Client: The target is a homeodomain-like protein from Gigaspora.

Target sequence: MSTNSQNVKGPWSSDEDSLLLNSLEEILQSAQQNKKSPQISWTAVARKVQTRSSKQCRERYINHLDCTIKKGPLTEEEQNLIRRLLRKTTSYASIASKLPGRTPLQVKNFIYREKSKESERIKSQMSISNIVNSINR

Starting nanobody, numbered sequentially along the chain: EVQLQESGGGLVQAGGSLRLSCAASGRTFSIPAMGWFRQAPGKEREFVAEIKIILGEEYYADSVKGRFTISRDNAKNTVYLQMNSLKPEDTAVYYCAANALLRSNGKYWGQGTQVTVSS

The two are predicted to dock like this:
């Protein structure tokens, strides 16, 4: 029996984004008024958004709403750093933590594109080999 | 809607220390990150350090790691840059920067404070 625990899927609406950002502002304002460092409870944020889980709220902020995110493609230096870090870890979050202004999603998308390009090169080489073999009979 | 005022710059001998301050006013509770950039004569403005308020992370340029420390006093809406073991190559105008507001990609900039490190 399915439960009513599933959250809304698909693109975030502007209303959902506003609820998320308003919740963060309330937390920051309360911390400032109490002279304390802000502590973000993503469970509390999700209760305000109501349609998304705490994990979805955190991921939405980290990958899309955080205005400190660099726009545009990864530089060659950033790409090379990702390739080096992949020798030590497969954690997108750990890699992104070494790339100021870049998100785990940006790192994941780059790695996926690299794997896809390598797969296409392998398929092309195999296709050429099959043609050569058929010509040789 | 955010104003930034730097202070603490000056002349210091190599090996010395300075502490820069950046006081923010206006809608400061919705600023997700604040930091420092610097510009030496004839060079491009470069990143120095940043503190991300929502995520709780500190970032440093490689050239300053281990020597500079960024911190924030939430009660005063002030960000500090503690600069230790200063070198002549740290000579620059230091600019405070804040991301505009949670919903916006712009930056607010201070007017800058001069730091001069003599050998």
């Amino acid at each position: 029996m399915s439960t009513n625990s599933q959250n809304v899927k698909g693109p975030w609406s502007s209303d959902e984004d506003s609820l998320l950002l308003n919740s963060l502002e309330e937390i920051l304002q309360s911390a400032q008024q109490n002279k304390k460092s802000p502590q973000i409870s993503w469970t509390a944020v999700a209760r305000k958004v109501q349609t998304r889980s705490s994990k979805q709220c955190r991921e939405r902020y980290i990958n899309h709403l955080d205005c400190t995110i660099k726009k545009g493609p990864l530089t060659e230096e950033e790409q090379n750093l990702i390739r080096r870090l992949l020798r030590k870890t497969t954690s997108y979050a750990s890699i992104a933590s070494k790339l100021p202004g870049r998100t785990p999603l940006q790192v994941k998308n780059f790695i996926y594109r690299e794997k896809s390009k390598e797969s296409e090169r392998i398929k092309s080489q195999m296709s050429i080999s099959n043609i050569v073999n058929s010509i040789n009979r | 809607e955010v104003q930034l005022q730097e202070s603490g710059g000056g002349l210091v001998q190599a090996g010395g220390s300075l502490r820069l301050s950046c006081a923010a006013s206006g809608r400061t509770f919705s600023i997700p990150a604040m930091g420092w950039f610097r510009q030496a004569p004839g060079k491009e403005r470069e990143f120095v350090a940043e503190i991300k308020i929502i995520l709780g992370e500190e970032y440093y340029a490689d050239s300053v790691k281990g020597r500079f420390t960024i911190s924030r006093d939430n009660a005063k809406n002030t960000v500090y840059l503690q600069m230790n073991s200063l070198k002549p190559e740290d000579t620059a105008v230091y600019y405070c920067a804040a991301n505009a507001l949670l919903r916006s990609n712009g930056k607010y900039w201070g007017q800058g404070t001069q730091v001069t490190v003599s050998s």

Consultant: Every structure and binding outcome here comes from prediction, with nothing measured.

Client: Which binds more strongly, the starting design or a candidate with Pro32 to Tyr in the binder's CDR1?

Consultant: The starting design is predicted to bind more strongly and remains our baseline. Pro32 rests against the target's Cys67, whereas the tyrosine candidate has no reliable pose. A rigid aromatic ring may fit poorly here.

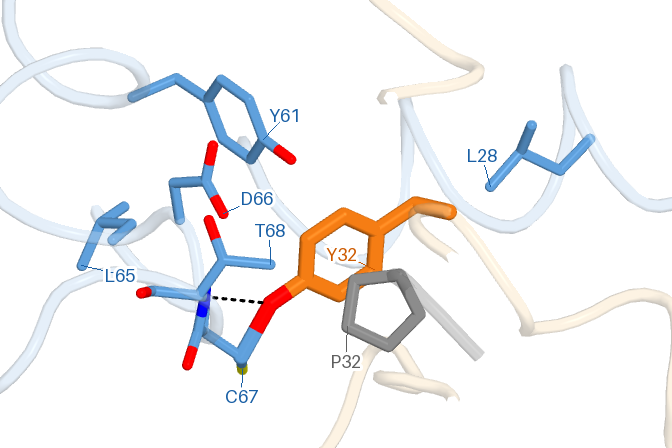
Pro32 to Tyr, with the old side chain gray, the new one orange, and target residues including Tyr61, Cys67 and Thr68 blue. The close-ups each come from a single predicted structure, whose polar contacts are dashed; some don't hold up in repeat predictions, and the text doesn't count them.

Client: Does Ile54 to Phe, in CDR2, tighten or loosen the modelled complex?

Consultant: It loosens the modelled complex. Ile54 sits in a hydrophobic patch formed by the target's Leu24, Leu28, Ile40 and Tyr61. Phenylalanine is also hydrophobic, yet leaves the binder's placement uncertain, suggesting that shape matters as well as greasiness.

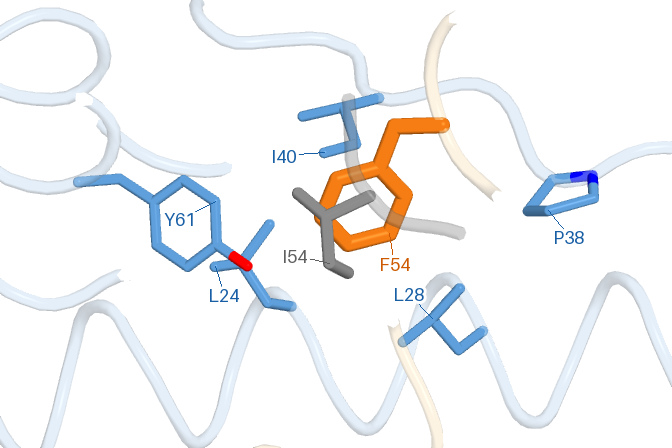
Ile54 to Phe among target Leu24, Leu28, Ile40 and Tyr61.

Client: Would a candidate with Arg103 to Tyr and Ser104 to Leu lose grip?

Consultant: No, its predicted grip stays about the same, so the baseline stands. These CDR3 residues originally only graze the target, Arg103 at Ser18 and Ser104 at Cys67. There may be little to lose, though the new pose is too uncertain to interpret.

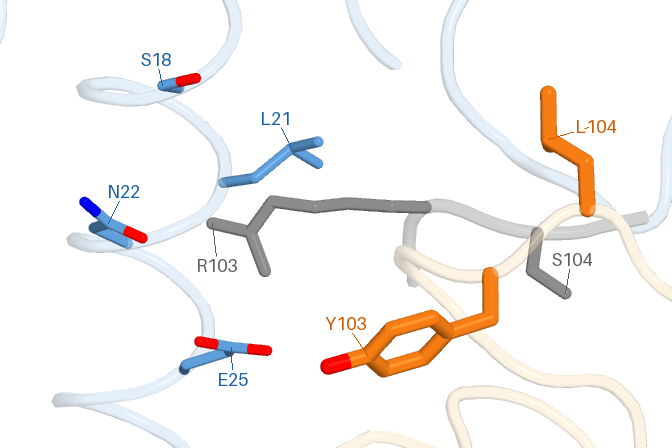
Arg103 to Tyr and Ser104 to Leu, overlaid on the earlier pose near target Ser18, Leu21, Asn22 and Glu25.

Client: How does Ile54 to Trp compare with the baseline in affinity?

Consultant: Its predicted affinity falls short. No dependable arrangement replaces isoleucine's fit in the target's hydrophobic patch. Together with the phenylalanine result, this suggests limited room for large rings.

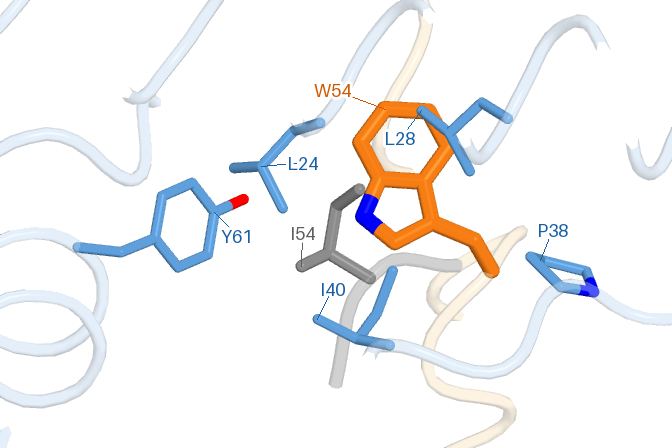
Ile54 to Trp, overlaid on the earlier pose near target Leu24, Leu28, Ile40 and Tyr61.

Client: Would ordering Leu55 to Arg give me a better binder?

Consultant: No, the prediction is a worse binder. Leu55 in CDR2 lies against the target's Tyr61 and Ile62, and the arginine candidate cannot be placed with confidence. A charged group, costly to strip of water, probably suits that nonpolar surface poorly.

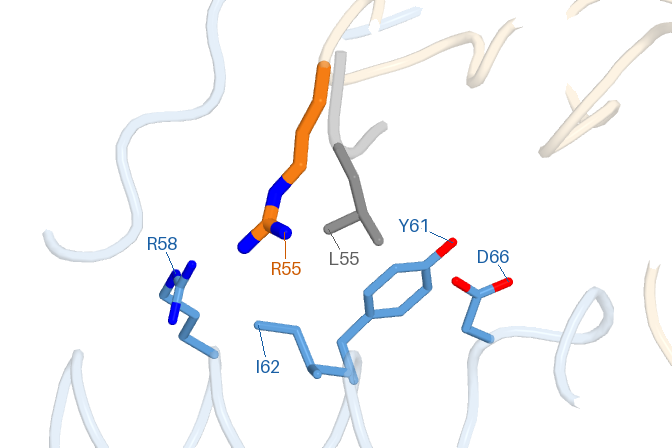
Leu55 to Arg, overlaid on the earlier pose near target Arg58, Tyr61, Ile62 and Asp66.

Client: Is Lys52 to Ser worse at binding than the baseline?

Consultant: No, it is computed to be equivalent, and it is not kept. Lys52 in CDR2 hydrogen-bonds to the target's Thr68, while the shorter serine makes no lasting contact. Elsewhere, binder Phe29 gains packing against target Gln32, while binder Pro32 and Ala75 lose target Cys67 and Lys35, respectively. The hydrogen bond seems dispensable, or its loss is offset.

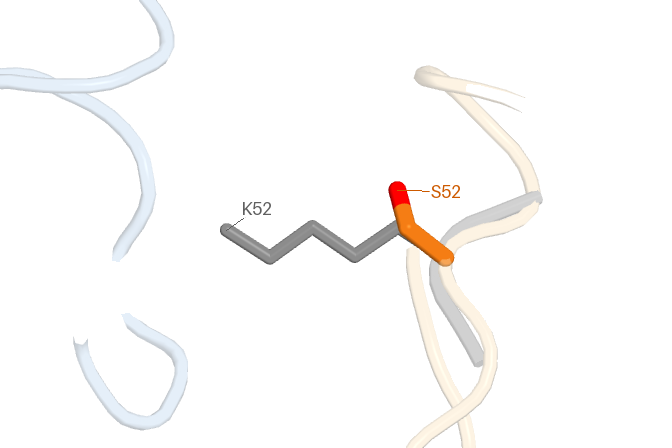
Lys52 to Ser, with the old binder overlaid on the new pose and no target residue near enough to draw.

Client: Rank Pro32 to Arg plus Ile54 to Pro against the baseline. Which is stronger?

Consultant: Neither; they look equivalent in the prediction, so the baseline stays. Arg32 keeps target Cys67 and reaches Leu28, while Pro54 lets go of the hydrophobic patch. The binder shifts: its Phe29 and Ala33 meet target Gln32 and Thr68, and its Asp62 forms a salt bridge with target Arg84. Its Leu55 and Ala75 lose target Ile62 and Lys35. Gains may balance losses in this different pose, so neither swap can be called harmless alone.

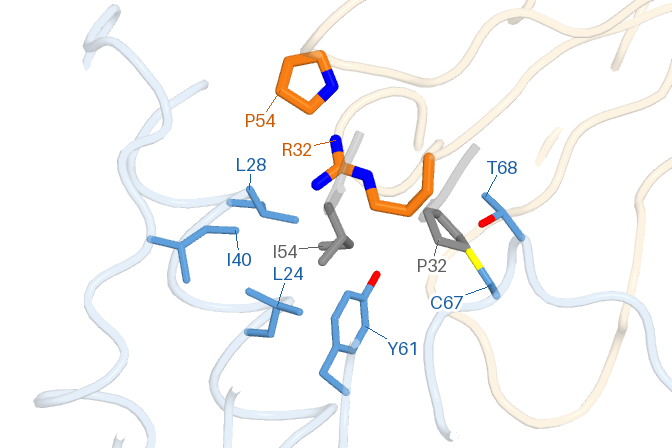
Pro32 to Arg and Ile54 to Pro, with target residues including Leu28, Tyr61 and Cys67.

Client: Do Ile54 to Val and Leu102 to Phe together tighten or loosen the complex?

Consultant: They loosen it in the model. The baseline has Ile54 in the hydrophobic patch and CDR3's Leu102 against target Leu21. The candidate has no trustworthy pose, and this comparison cannot assign the loss to either swap.

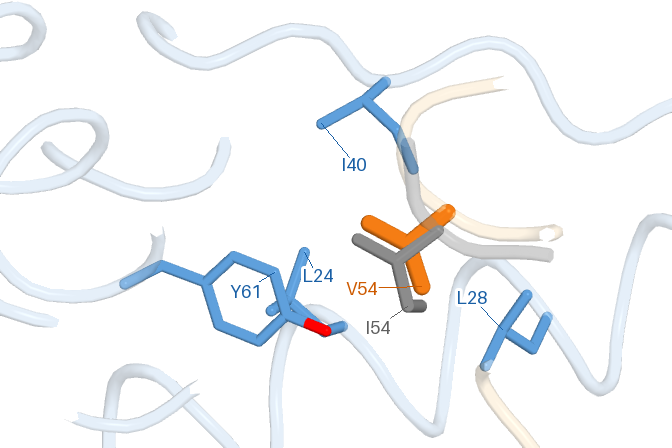
Ile54 to Val beside target Leu24, Leu28, Ile40 and Tyr61.

Client: With Ser30 to His and Ser104 to Phe, would the binder lose grip?

Consultant: Yes, its grip is expected to loosen. Ser30 in CDR1 only brushes target Glu25, as Ser104 does target Cys67. With both enlarged, the binding arrangement becomes uncertain. Crowding is possible, but those faint contacts do not explain the loss.

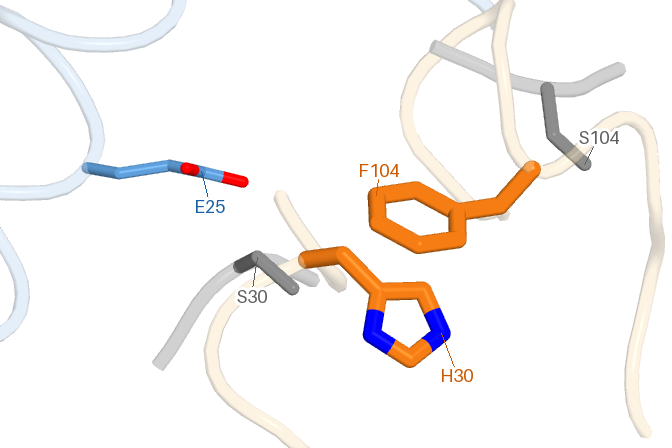
Ser30 to His and Ser104 to Phe, overlaid on the earlier pose with target Glu25.

Client: How does the affinity of Pro32 to Ala compare with the baseline's?

Consultant: It is predicted to outperform the baseline by a wide margin, and takes its place. Proline packs against target Cys67, while alanine only skims Cys67 and Tyr61, and binder Ala75 loses target Lys35. The contacts therefore do not explain the gain. Proline restricts the backbone, so a small residue without that constraint may let CDR1 settle more comfortably.

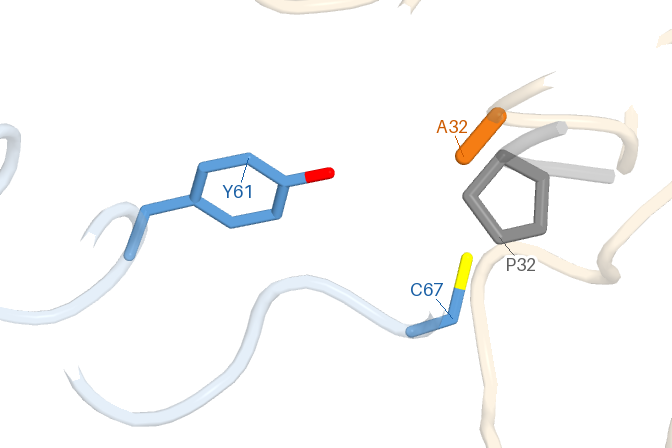
Pro32 to Ala beside target Tyr61 and Cys67.

Client: With Ala32 in place, would ordering Leu101 to Phe give me a better binder?

Consultant: No, a far worse one by prediction. Both residues at this CDR3 position touch the target's Leu21, Leu24 and Glu25. The differences lie elsewhere: binder Leu55 trades target Tyr61 for Trp42, and binder Asn99 loses target Cys67. The ring may keep its own partners at the cost of unseating other parts of the interface.

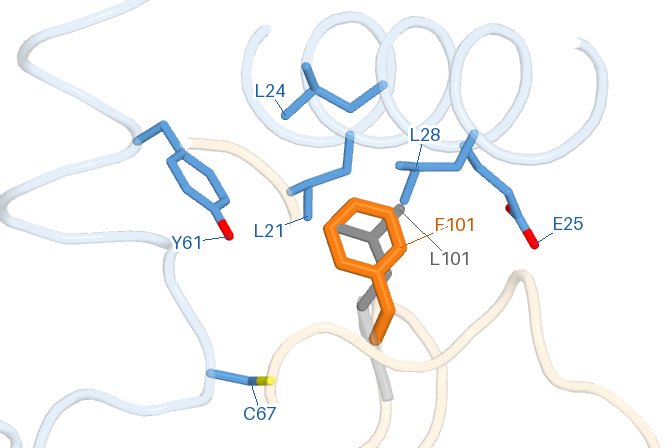
Leu101 to Phe, with target residues including Leu21, Leu24 and Glu25.

Client: Is a candidate with Leu102 to Phe and Asn105 to Gly worse at binding?

Consultant: No, it is predicted to be better, and both swaps join Ala32 in the baseline. Leu102 touches target Leu21, whereas Phe102 spreads along that helix to Asn22 and Glu25 too. Position 105 has no persistent contact before or after. Broader coverage by the ring could help, as could glycine's backbone freedom, and their effects are not separated.

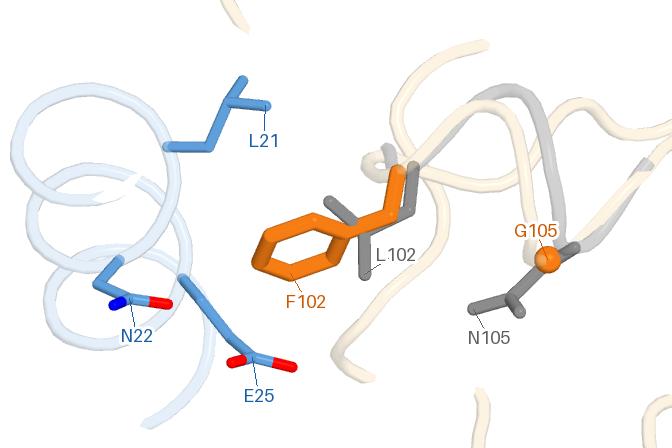
Leu102 to Phe and Asn105 to Gly, with target Leu21, Asn22 and Glu25.

Client: Which binds more strongly, this baseline or Phe102 to Lys with Arg103 to Leu?

Consultant: Neither; their computed binding is about equal, and the swaps are dropped. Lys102 retains target Leu21, hydrogen-bonds to Asn22 and forms a salt bridge with Glu25. In the baseline, Arg103 bonds to the backbone of target Asp66 and leans on Cys67, but sits near the target's similarly charged Lys71. Leu103 sheds both the bond and the likely repulsion, only grazing Cys67. Binder Phe29 also gains target Leu28. These exchanges may cancel out.

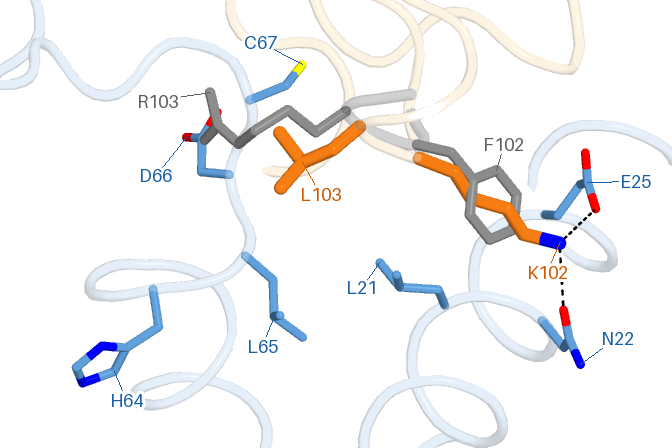
Phe102 to Lys and Arg103 to Leu, with target residues including Asn22, Glu25, Asp66 and Cys67.

Client: Does Ile54 to Val with Asn99 to Ile tighten or loosen the complex?

Consultant: Neither; the modelled strength is essentially unchanged, so the baseline holds. Val54 loses target Leu28 but keeps Leu24, Ile40, Tyr61 and Trp42, which Ile54 also reaches in this baseline. In CDR3, Ile99 lies against target Cys67 and Thr68, just as asparagine does. Largely preserved packing may explain the tie.

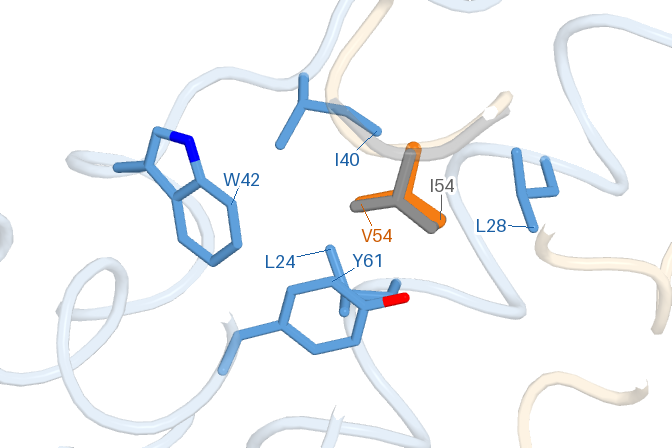
Ile54 to Val among target Leu24, Leu28, Ile40, Trp42 and Tyr61.

Client: Would Asn99 to Gly cost the binder grip?

Consultant: Yes, its predicted grip loosens greatly. Glycine removes the side chain that meets target Cys67 and Thr68, and no convincing pose remains. Losing support against that target loop, with nothing to replace it, is a plausible cause.

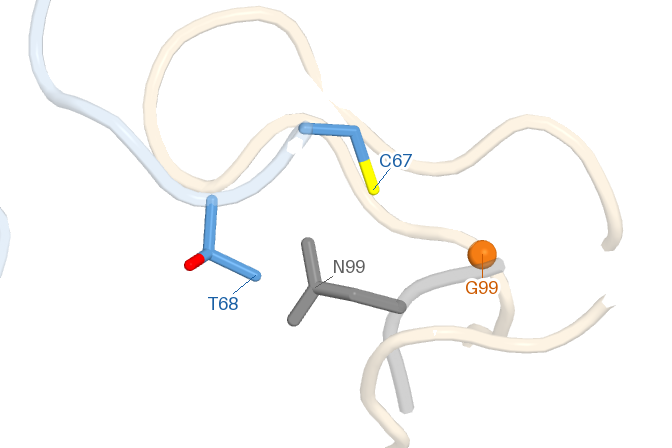
Asn99 to Gly beside target Cys67 and Thr68.

Client: How does a candidate with Phe29 to Ser and Phe102 to His compare with the baseline in affinity?

Consultant: Its predicted affinity matches the baseline closely, so neither swap is kept. In CDR1, Ser29 still touches target Gln29 but loses the hydrogen bond that Phe29's backbone makes to target Gln32. His102 keeps target Leu21 and replaces packing against Asn22 and Glu25 with hydrogen bonds. This partly polar helix face seems to accept several chemistries.

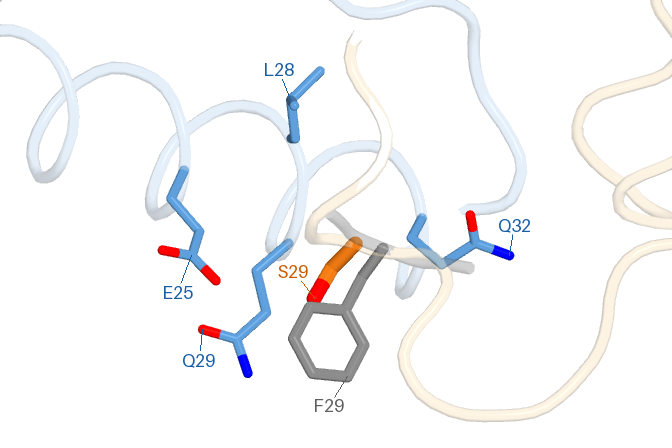
Phe29 to Ser beside target Glu25, Leu28, Gln29 and Gln32.

Client: Would ordering Asn99 to Gly with Gly106 to Tyr give me a better binder?

Consultant: Yes, a better one by prediction, and both swaps are kept. Unlike asparagine, Gly99 scarcely reaches target Cys67, but Tyr106 in CDR3 rests on target Thr68, where Gly106 has no stable contact. Binder Gly105 gains a backbone-to-backbone hydrogen bond with target Cys67. Binder Leu101 loses target Leu21, and binder Arg103 leaves both target Cys67 and the like charge of Lys71.

Since Gly99 alone is predicted to be far worse on the same baseline, Tyr106 appears to account for the rescue. Glycine may make room for the ring, but no candidate shows Tyr106 without it.

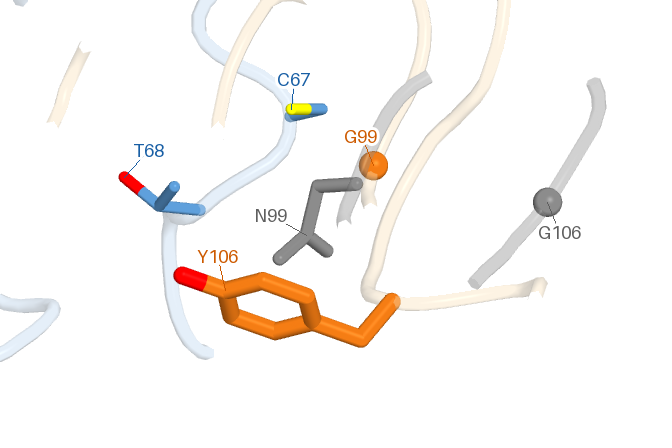
Asn99 to Gly and Gly106 to Tyr beside target Cys67 and Thr68.

Client: Which design comes out best overall?

Consultant: The one combining Pro32 to Ala, Asn99 to Gly, Leu102 to Phe, Asn105 to Gly and Gly106 to Tyr. With a confidently modelled interface and far better predicted binding than the start, it reads: EVQLQESGGGLVQAGGSLRLSCAASGRTFSIAAMGWFRQAPGKEREFVAEIKIILGEEYYADSVKGRFTISRDNAKNTVYLQMNSLKPEDTAVYYCAAGALFRSGYKYWGQGTQVTVSS

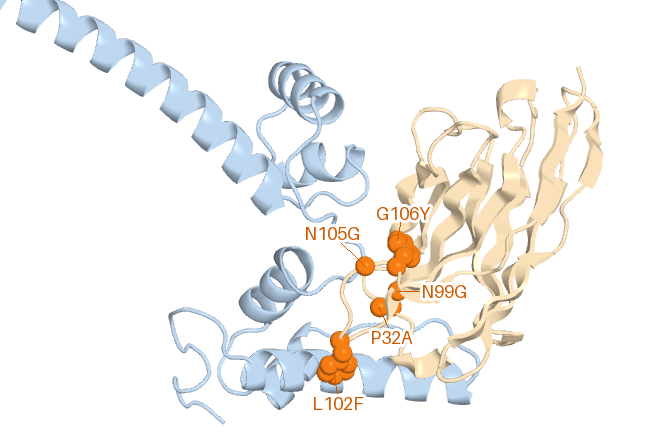
The final complex, with the target pale blue, the binder pale orange and side chains that differ from the start as orange spheres.

Client: What does this target want from a binder?

Consultant: The predictions favor aliphatic side chains at binder positions 54, 55 and 101, against the target surface around Leu24, Ile40, Tyr61 and Ile62. They favor alanine at 32, and a hold on target Cys67 and Thr68, best supplied here by Tyr106 and the Gly105 backbone alongside Gly99. Position 102 consistently covers target Leu21 but appears to tolerate polar groups. Binder Arg27 and Lys52 pair with target Glu25 and Asp66, and binder Thr28 and Phe29 hydrogen-bond to target Gln32. The predictions disfavor aromatic rings at 32, 54 and 101, arginine at 55, and removing the side chain at 99 without replacement support.